# Reshaping a minibinder against a bacterial OsmC family protein

An exposed β-strand poses a particular chemical problem. Its backbone offers hydrogen bonds to almost any strand that lines up beside it, so recognition must also come from side chains. At this site on a bacterial OsmC family protein, the strand lies next to a largely nonpolar helix face, with acidic residues around the margins.

Target sequence: MGTHQVLVDRPAPKGGADMGPMGGELFLAAVGGCFMSNLLAAIRARDSKISEVRTEVTGTIADSPARFEALELSIAAEGPDRDLLPHLVEIADRGCIMMNTLRGKLDVRLRIATPC

Starting binder, 76 residues: QKKEFSAAISYDKDEDNGFGYFEILLRSTDDGDDRYFLFIVAYDLKTGEVLKEIFLRVPEDDAKKISAEFIAKLKQ

Folding the sequences together gives this model.
């Protein structure tokens, strides 16, 4: 396997060189990645015919102090078995370390998006 | 206006050509100053070996096009 690096930076207006994502963006990617891996495992374990899986994590920022006050995970997928998605999402949520860690500490919500 | 960050993770696979891929689109919005970073990793479905990857800042309107071009090149 190769070596992977992620450059962390700030936008130029905030004193950075704009060479990579901020830590807050990477935090959301870690939450989404944890959830996605659990969801894909649930899909695979049940031999579900689901594809084009998407997990979007949106974080809302509050003041005093600066913090994430809410996260929303929006889940979408396609395929003949997409009707199973609500059940598979529930399994993924229960098994996800990040969701279990954050719930009760900040407002964490899940929804299943309708395809456009 | 609230500041909003998002990370969109997508996964799909092309079993006929033997690869899977993850796409991560990172987005932050601050009163019309949008920033997008695109990360895609493609891997061999049989071996798990990374075949190709990109990581770059992109304009919003280009992210889908760049992703499609990346995937198309894996089929060649």
């Amino acid at each position: 396997m190769g070596t992977h690096q992620v450059l962390v930076d700030r936008p130029a207006p905030k004193g950075g060189a704009d060479m990579g994502p901020m830590g807050g963006e990477l935090f959301l990617a870690a939450v989404g990645g944890c959830f996605m891996s659990n969801l894909l495992a649930a899909i695979r374990a049940r031999d579900s015919k689901i594809s084009e899986v998407r997990t979007e994590v949106t974080g809302t920022i509050a003041d005093s102090p600066a913090r994430f006050e809410a996260l929303e995970l929006s889940i979408a997928a396609e395929g003949p078995d997409r009707d199973l998605l609500p059940h598979l999402v529930e399994i993924a949520d229960r098994g996800c370390i990040m969701m279990n860690t954050l719930r009760g500490k900040l407002d964490v919500r899940l929804r299943i998006a309708t395809p456009c | 206006q609230k500041k909003e960050f998002s990370a969109a993770i997508s996964y799909d696979k092309d079993e006929d050509n033997g690869f899977g891929y993850f796409e991560i689109l990172l987005r932050s919005t601050d009163d019309g100053d949008d920033r997008y970073f695109l990360f895609i990793v493609a891997y061999d479905l049989k071996t798990g070996e990374v075949l190709k990857e990109i990581f770059l800042r992109v304009p919003e309107d280009d992210a889908k096009k760049i992703s499609a071009e990346f995937i198309a090149k894996l089929k060649q």

All structures and binding outcomes here were computed, and none was measured experimentally.

In the starting model, the binder's first strand and the loop before it paired with the target backbone from V53 to I61. Binder residues F5, A7, I9 and Y11 faced the target helix, while later strands reached the target loop around P21. Each round made several changes to the current lead, which was initially this starting design.

## Round 1: F5Y, S6E, T47D, R57K

With these changes introduced, predicted affinity fell. Binder Y5 kept the phenylalanine's contacts with target M22, G24, E25 and F68 and added L28, while E6 still lay against target T58. However, K57 lost the arginine's salt bridge to target D18, and binder E53 lost its hydrogen bond to target H4. Those polar losses may explain why the lead stayed unchanged.

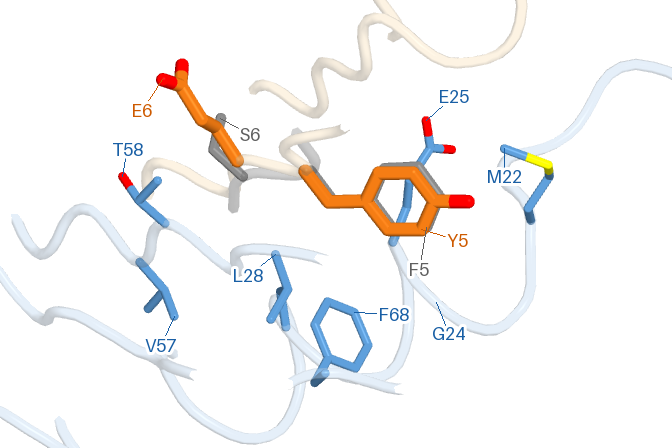
F5Y and S6E near target M22, G24, E25, L28, T58 and F68, with old side chains gray, new ones orange and target residues blue. In every panel, a dashed line is a polar contact in that particular model; the description keeps to bonds found in a majority of the models.

## Round 2: E4K, S6A, L26Q, R35P

Predicted affinity after these changes stood far below that of the current lead, and the binder could not be placed reliably. Binder L26 had rested on target P21 and E25, and R35 had formed salt bridges with target D18 and E25. Proline removes both that charge and a backbone NH, so it could have damaged strand and interface together.

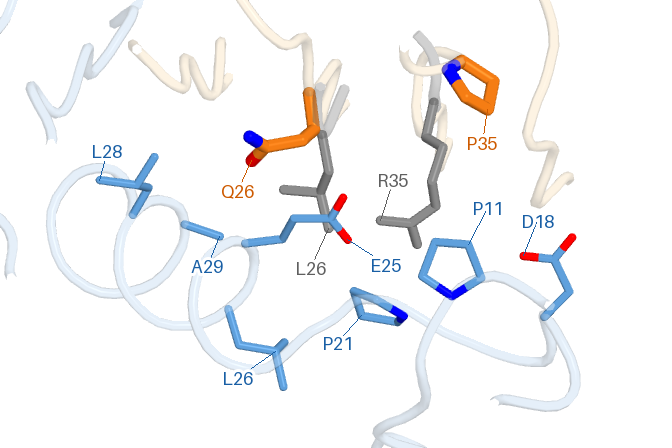
R35P and L26Q near target P11, D18, P21 and E25.

## Round 3: E4Y, A7L, Y11F, E53K

If these changes were made, binding would probably be severely compromised. No trustworthy complex emerged, leaving only the old contacts as clues. Binder A7 had sat against target L28 and A29 while its backbone paired with target V57. Leucine may have been too bulky there, though its effect was not isolated.

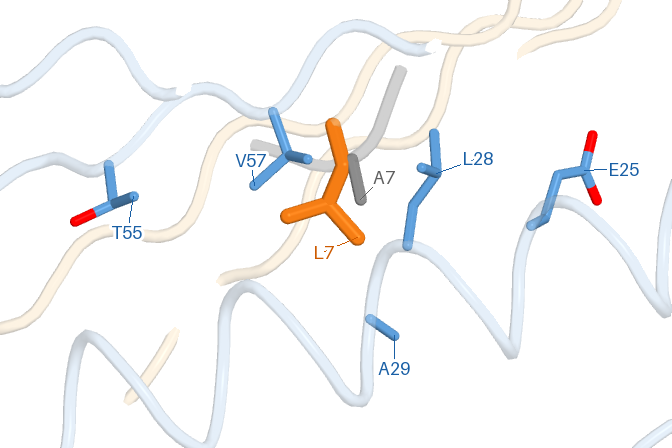
A7L beside target L28, A29 and V57.

## Round 4: K2Q, D33Q, V50I

In this variant, the modelled bond with the target was about as strong as in the current lead. Binder Q2 traded lysine's salt bridge with target E69 for a hydrogen bond to the target I61 backbone, perhaps an even exchange. Binder I50 touched target H4 as valine had, and position 33 made no lasting contact. The changes were not kept.

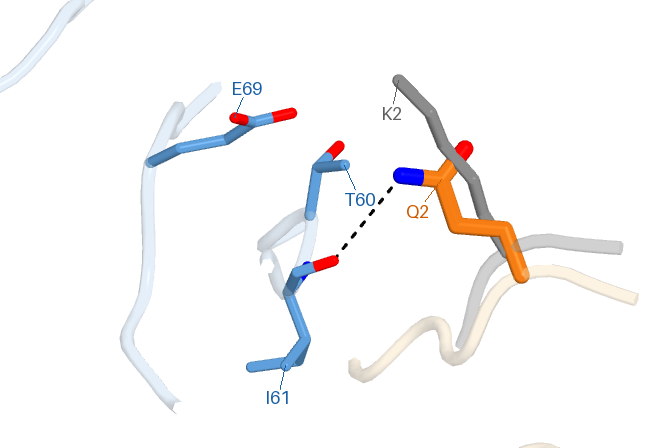
K2Q beside target T60, I61 and E69.

## Round 5: A7M, A8L, S28E, F55L

On this prediction, these changes would make binding much weaker, and the binder's position was uncertain. Binder S28 had hydrogen-bonded to target E25, so glutamate there risked putting two negative charges together. Methionine also added bulk at binder position 7, facing the target helix. Either could have contributed.

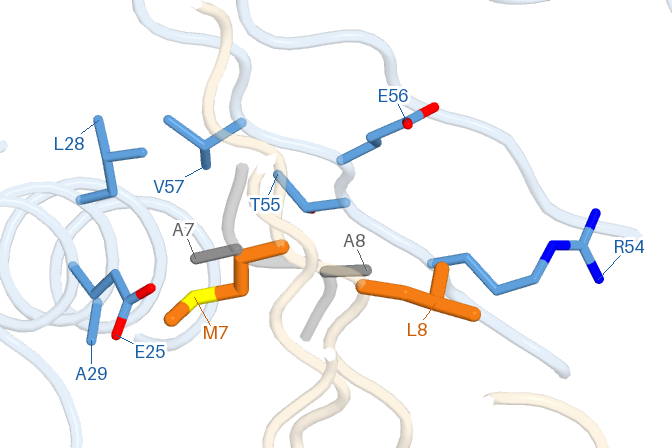
A7M and A8L near target L28, A29, R54, E56 and V57.

## Round 6: K3R, F5W, F39M

With these changes introduced, predicted affinity rose, and this design became the current lead. Binder K3 had been close to the like-charged target K14, whereas R3 formed a salt bridge with target D63. Binder W5 kept target G24, E25 and F68 and reached I61, though it lost steady contact with M22. Position 39 made no regular contact. The larger ring and the new charge pair are both plausible contributors.

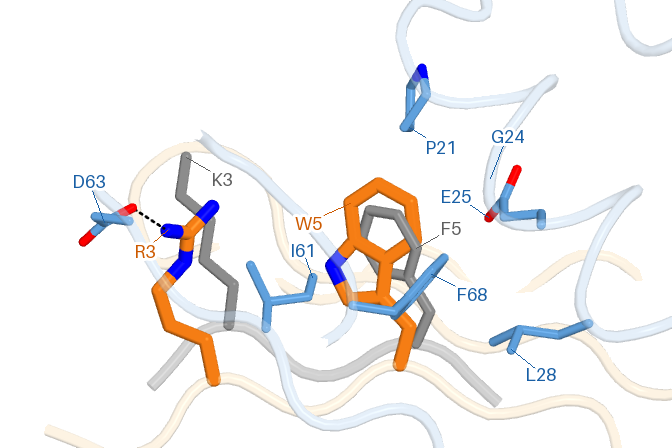
F5W and K3R among target G24, E25, I61, D63 and F68.

## Round 7: E4K, Y11P, D12S, E53N

Computed affinity after these changes stood below that of the current lead. Binder P11 touched target M36 and L40 but lost the backbone hydrogen bond to V53, as might be expected of a residue with no amide hydrogen. Binder S12 also gave up aspartate's contacts with target E52. This end of the strand pairing appeared to have frayed.

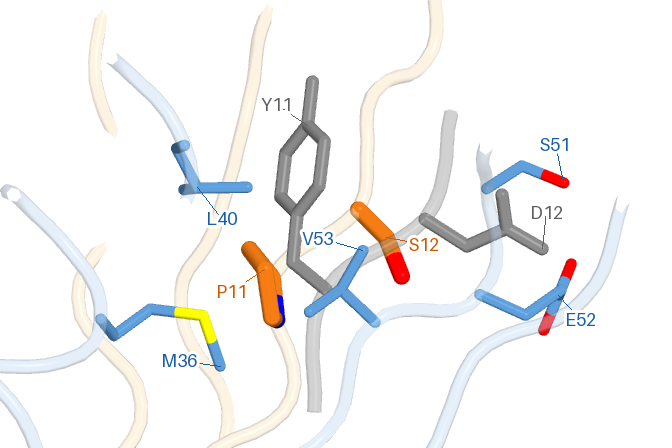
Y11P and D12S near target M36, L40, E52 and V53.

## Round 8: A7I, D12H, F55Y

If these changes were made, binding would probably be compromised. Binder I7 kept alanine's contacts and added packing against target V57. Binder H12 hydrogen-bonded to target E52, removing a clash of like charges, and Y55 grazed target Q5. These contacts look favorable and do not explain the loss, although crowding at position 7 is possible.

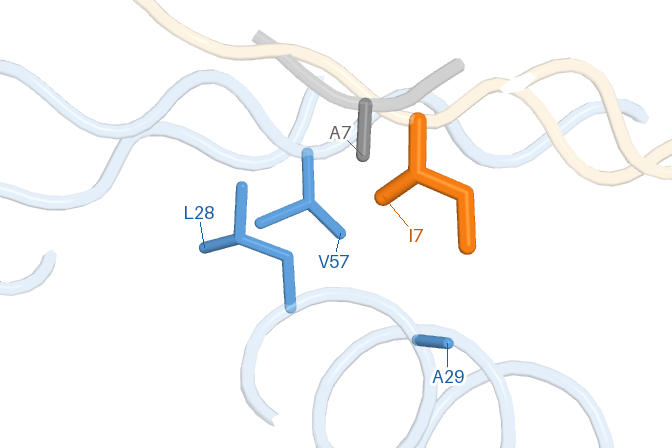
A7I against target L28, A29 and V57.

## Round 9: S6P, M39N, V50T, E53D

In this variant, the predicted bond with the target was far weaker than in the current lead, with no dependable binding geometry. Binder positions 39, 50 and 53 had no stable target contacts in the lead. S6 only brushed the target, but it sat between W5 and A7, whose backbones bonded to target G59 and V57. Proline may have distorted that stretch.

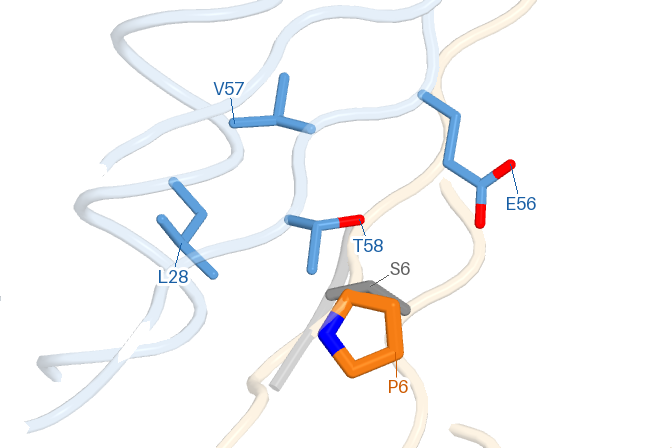
S6P near target L28, E56, V57 and T58.

## Round 10: A7M, I9E, D12E

On this prediction, these changes would make binding much weaker. Binder I9 had covered target A29, G32 and M36, but E9 retained only M36 of these, putting a carboxylate on a nonpolar surface where shedding water is costly. Binder M7 extended to target G32, E12 let go of target E52, and F22 lost target L40. Packing along the helix seemed to have suffered.

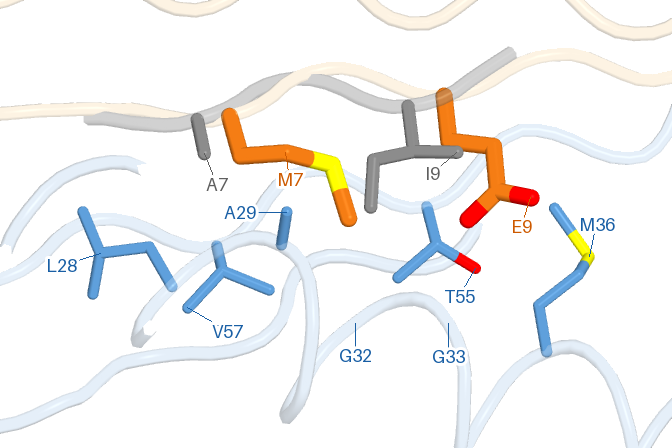
A7M and I9E beside target L28, A29, G32 and M36.

## Round 11: E4Q, A8T, N17H, F55N

With these changes introduced, predicted affinity rose, and all were carried forward into the current lead. Binder Q4 kept glutamate's contact with target T58 and added packing and a hydrogen bond with T60. Binder T8 touched target R54 as well as E56, and threonine generally suits β-strands. Positions 17 and 55 had no persistent contacts, while binder R57 gained a salt bridge to target E25. No single change can be credited.

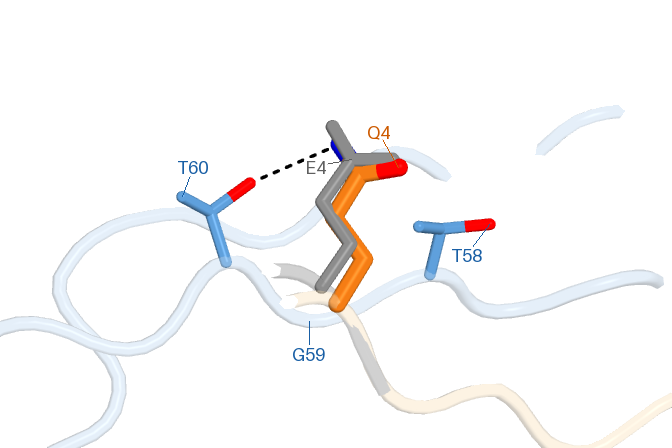
E4Q beside target T58, G59 and T60.

## Round 12: K2E, A7L, E53K

Predicted affinity after these changes stood far below that of the current lead. Binder E2 lost lysine's contacts with target T60 and E69, plausibly through repulsion from the latter. Binder L7 still met target L28 and A29, but the whole binder shifted, separating its S28 from target E25 and its R35 from target D18. A bulky residue wedged against the helix could cause such a shift.

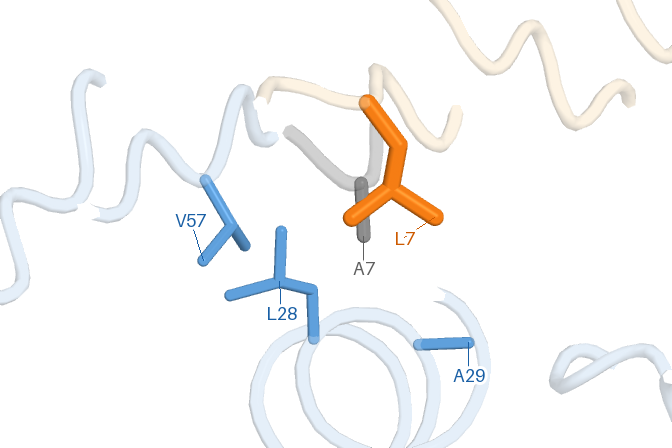
A7L next to target L28, A29 and V57.

## Round 13: A7D, S10D, Y11F, D12Y

If these changes were made, binding would probably be badly compromised. Binder D7 hydrogen-bonded to the target A29 backbone, but placed a charge beside nonpolar L28, a likely penalty. Binder D10 gained a salt bridge with target R54 while approaching the like-charged E52. F11 broadened its packing, and Y12 lost aspartate's hydrogen bond to the target E52 backbone.

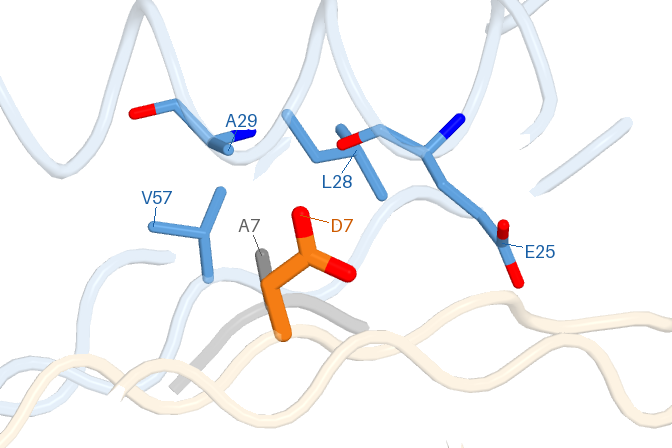
A7D near target E25, L28, A29 and V57.

## Round 14: T8Y, S28F, F37V

In this variant, the modelled bond with the target was much weaker than in the current lead. Binder Y8 kept threonine's partners, but F28 could not replace serine's hydrogen bond to target E25, and the smaller V37 no longer reached target G20 and P21. The salt bridges from binder R35 and R57 vanished too, suggesting that this whole flank had loosened.

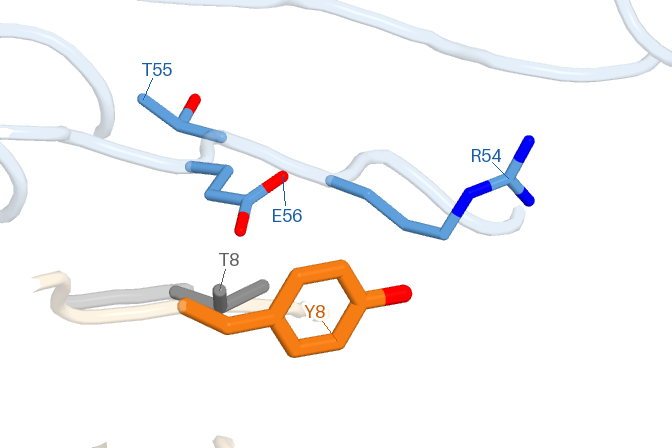
T8Y beside target R54, T55 and E56.

## Round 15: W5N, T8W, S28R

On this prediction, these changes would make binding far weaker. Binder N5 kept the backbone bond to target G59 but lost all the tryptophan's packing, a likely major cost. Binder R28 lost serine's hydrogen bond to target E25 and came near the positive target K14. W8 gained a hydrogen bond to target E56 but left R54.

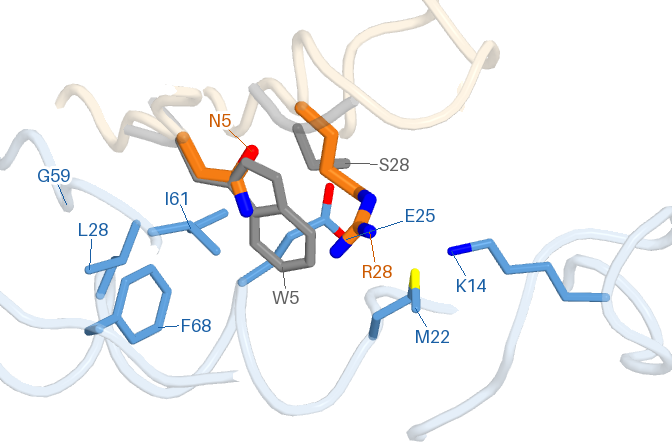
W5N and S28R among target K14, M22, E25, I61 and F68.

## Round 16: S6N, Y11F, F37Y

With these changes introduced, predicted affinity held roughly steady, and the lead was retained. Binder N6 added hydrogen bonds to target E56 and T58, perhaps merely replacing bonds to water. F11 kept target L40 and V53 and added M36, while Y37 covered target G20 and P21 as before. Both aromatic positions seemed indifferent to a hydroxyl, making Y11F an unlikely main cause of the earlier losses.

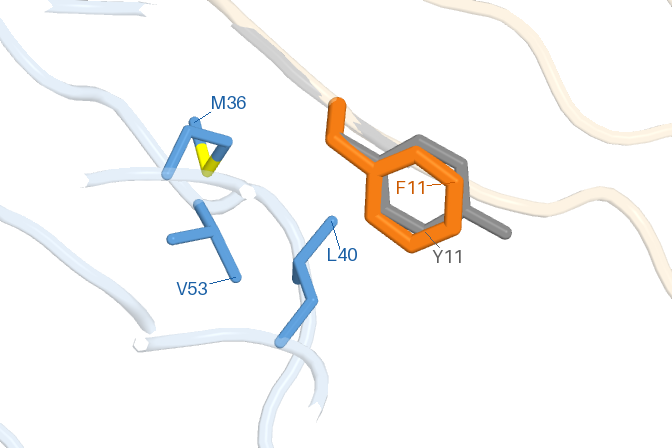
Y11F against target M36, L40 and V53.

## Round 17: R3K, Q4E, W5Y, M39F

Computed affinity after these changes stood below that of the current lead. Binder K3 lost the salt bridge to target D63, and E4 lost its contacts with target T60. Binder R57 also parted from target E25. Y5 touched the same target residues as tryptophan, so the contacts pointed more toward the polar losses than toward ring size.

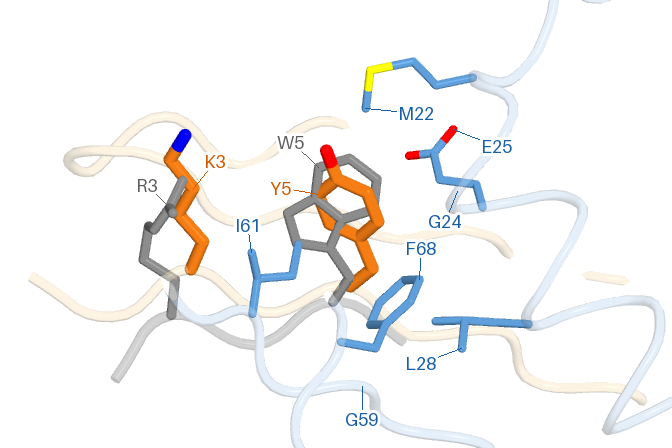
W5Y and R3K near target M22, G24, E25, I61 and F68.

## Round 18: K2Y, Y11M, D12H, D30N

If these changes were made, binding would probably be compromised. Binder Y2 stayed on target T60 but lost the salt bridge to E69. M11 kept its backbone bond to target V53 but no longer touched L40, which either aromatic ring had reached. Binder H12 again hydrogen-bonded to target E52, apparently without making up for these losses. The changes were dropped.

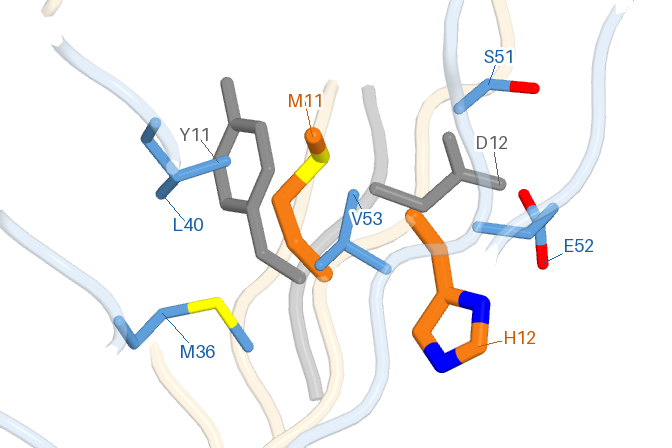
Y11M and D12H near target M36, L40, E52 and V53.

## The resulting design

The best design overall came from round 11 and carried K3R, E4Q, F5W, A8T, N17H, F39M and F55N. Its predicted binding was far better than that of the starting design, and its interface was modelled with confidence.

Final sequence: QKRQWSATISYDKDEDHGFGYFEILLRSTDDGDDRYFLMIVAYDLKTGEVLKEINLRVPEDDAKKISAEFIAKLKQ

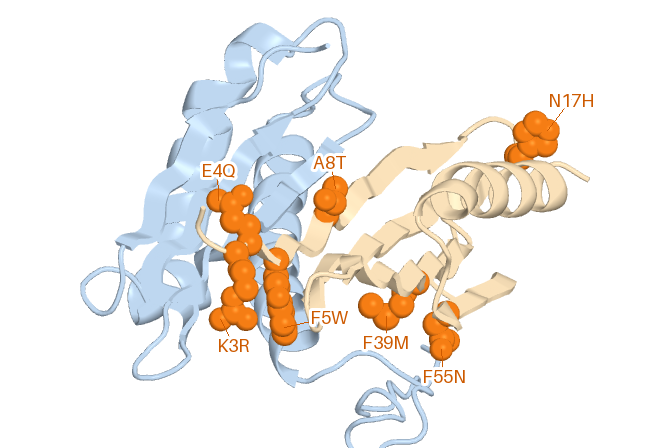
The whole final complex, with the target pale blue, the binder pale orange and side chains that differ from the start as orange spheres.

## What this target wants from a binder

Because changes always came in groups, these preferences are inferences. The predictions favor unbroken backbone pairing from binder positions 3, 5, 7, 9 and 11 to target I61, G59, V57, T55 and V53, with no proline in that stretch.

Facing the helix, they favor a large aromatic at binder position 5, alanine at 7, a hydrophobic residue such as isoleucine at 9, and tyrosine or phenylalanine at 11. Every variant with a larger residue at position 7 fared worse, and acids at 7 or 9 accompanied large losses. Across the strand's other face, glutamine at 4 and threonine at 8 suited the target's polar side chains. No replacement for binder D12 appeared in an improved design, despite its proximity to target E52.

On the flank, the predictions favor a small hydrogen-bonding residue at binder position 28 for target E25, with leucine at 26 and an aromatic at 37 over target P21. Around the rim, they favor arginines at binder positions 3, 35 and 57 to meet target D63, D18 and E25, and lysine or glutamine at 2, near target E69. The main things to avoid are bulk at 7 or 28, a small polar residue at 5, and charge against the nonpolar helix face.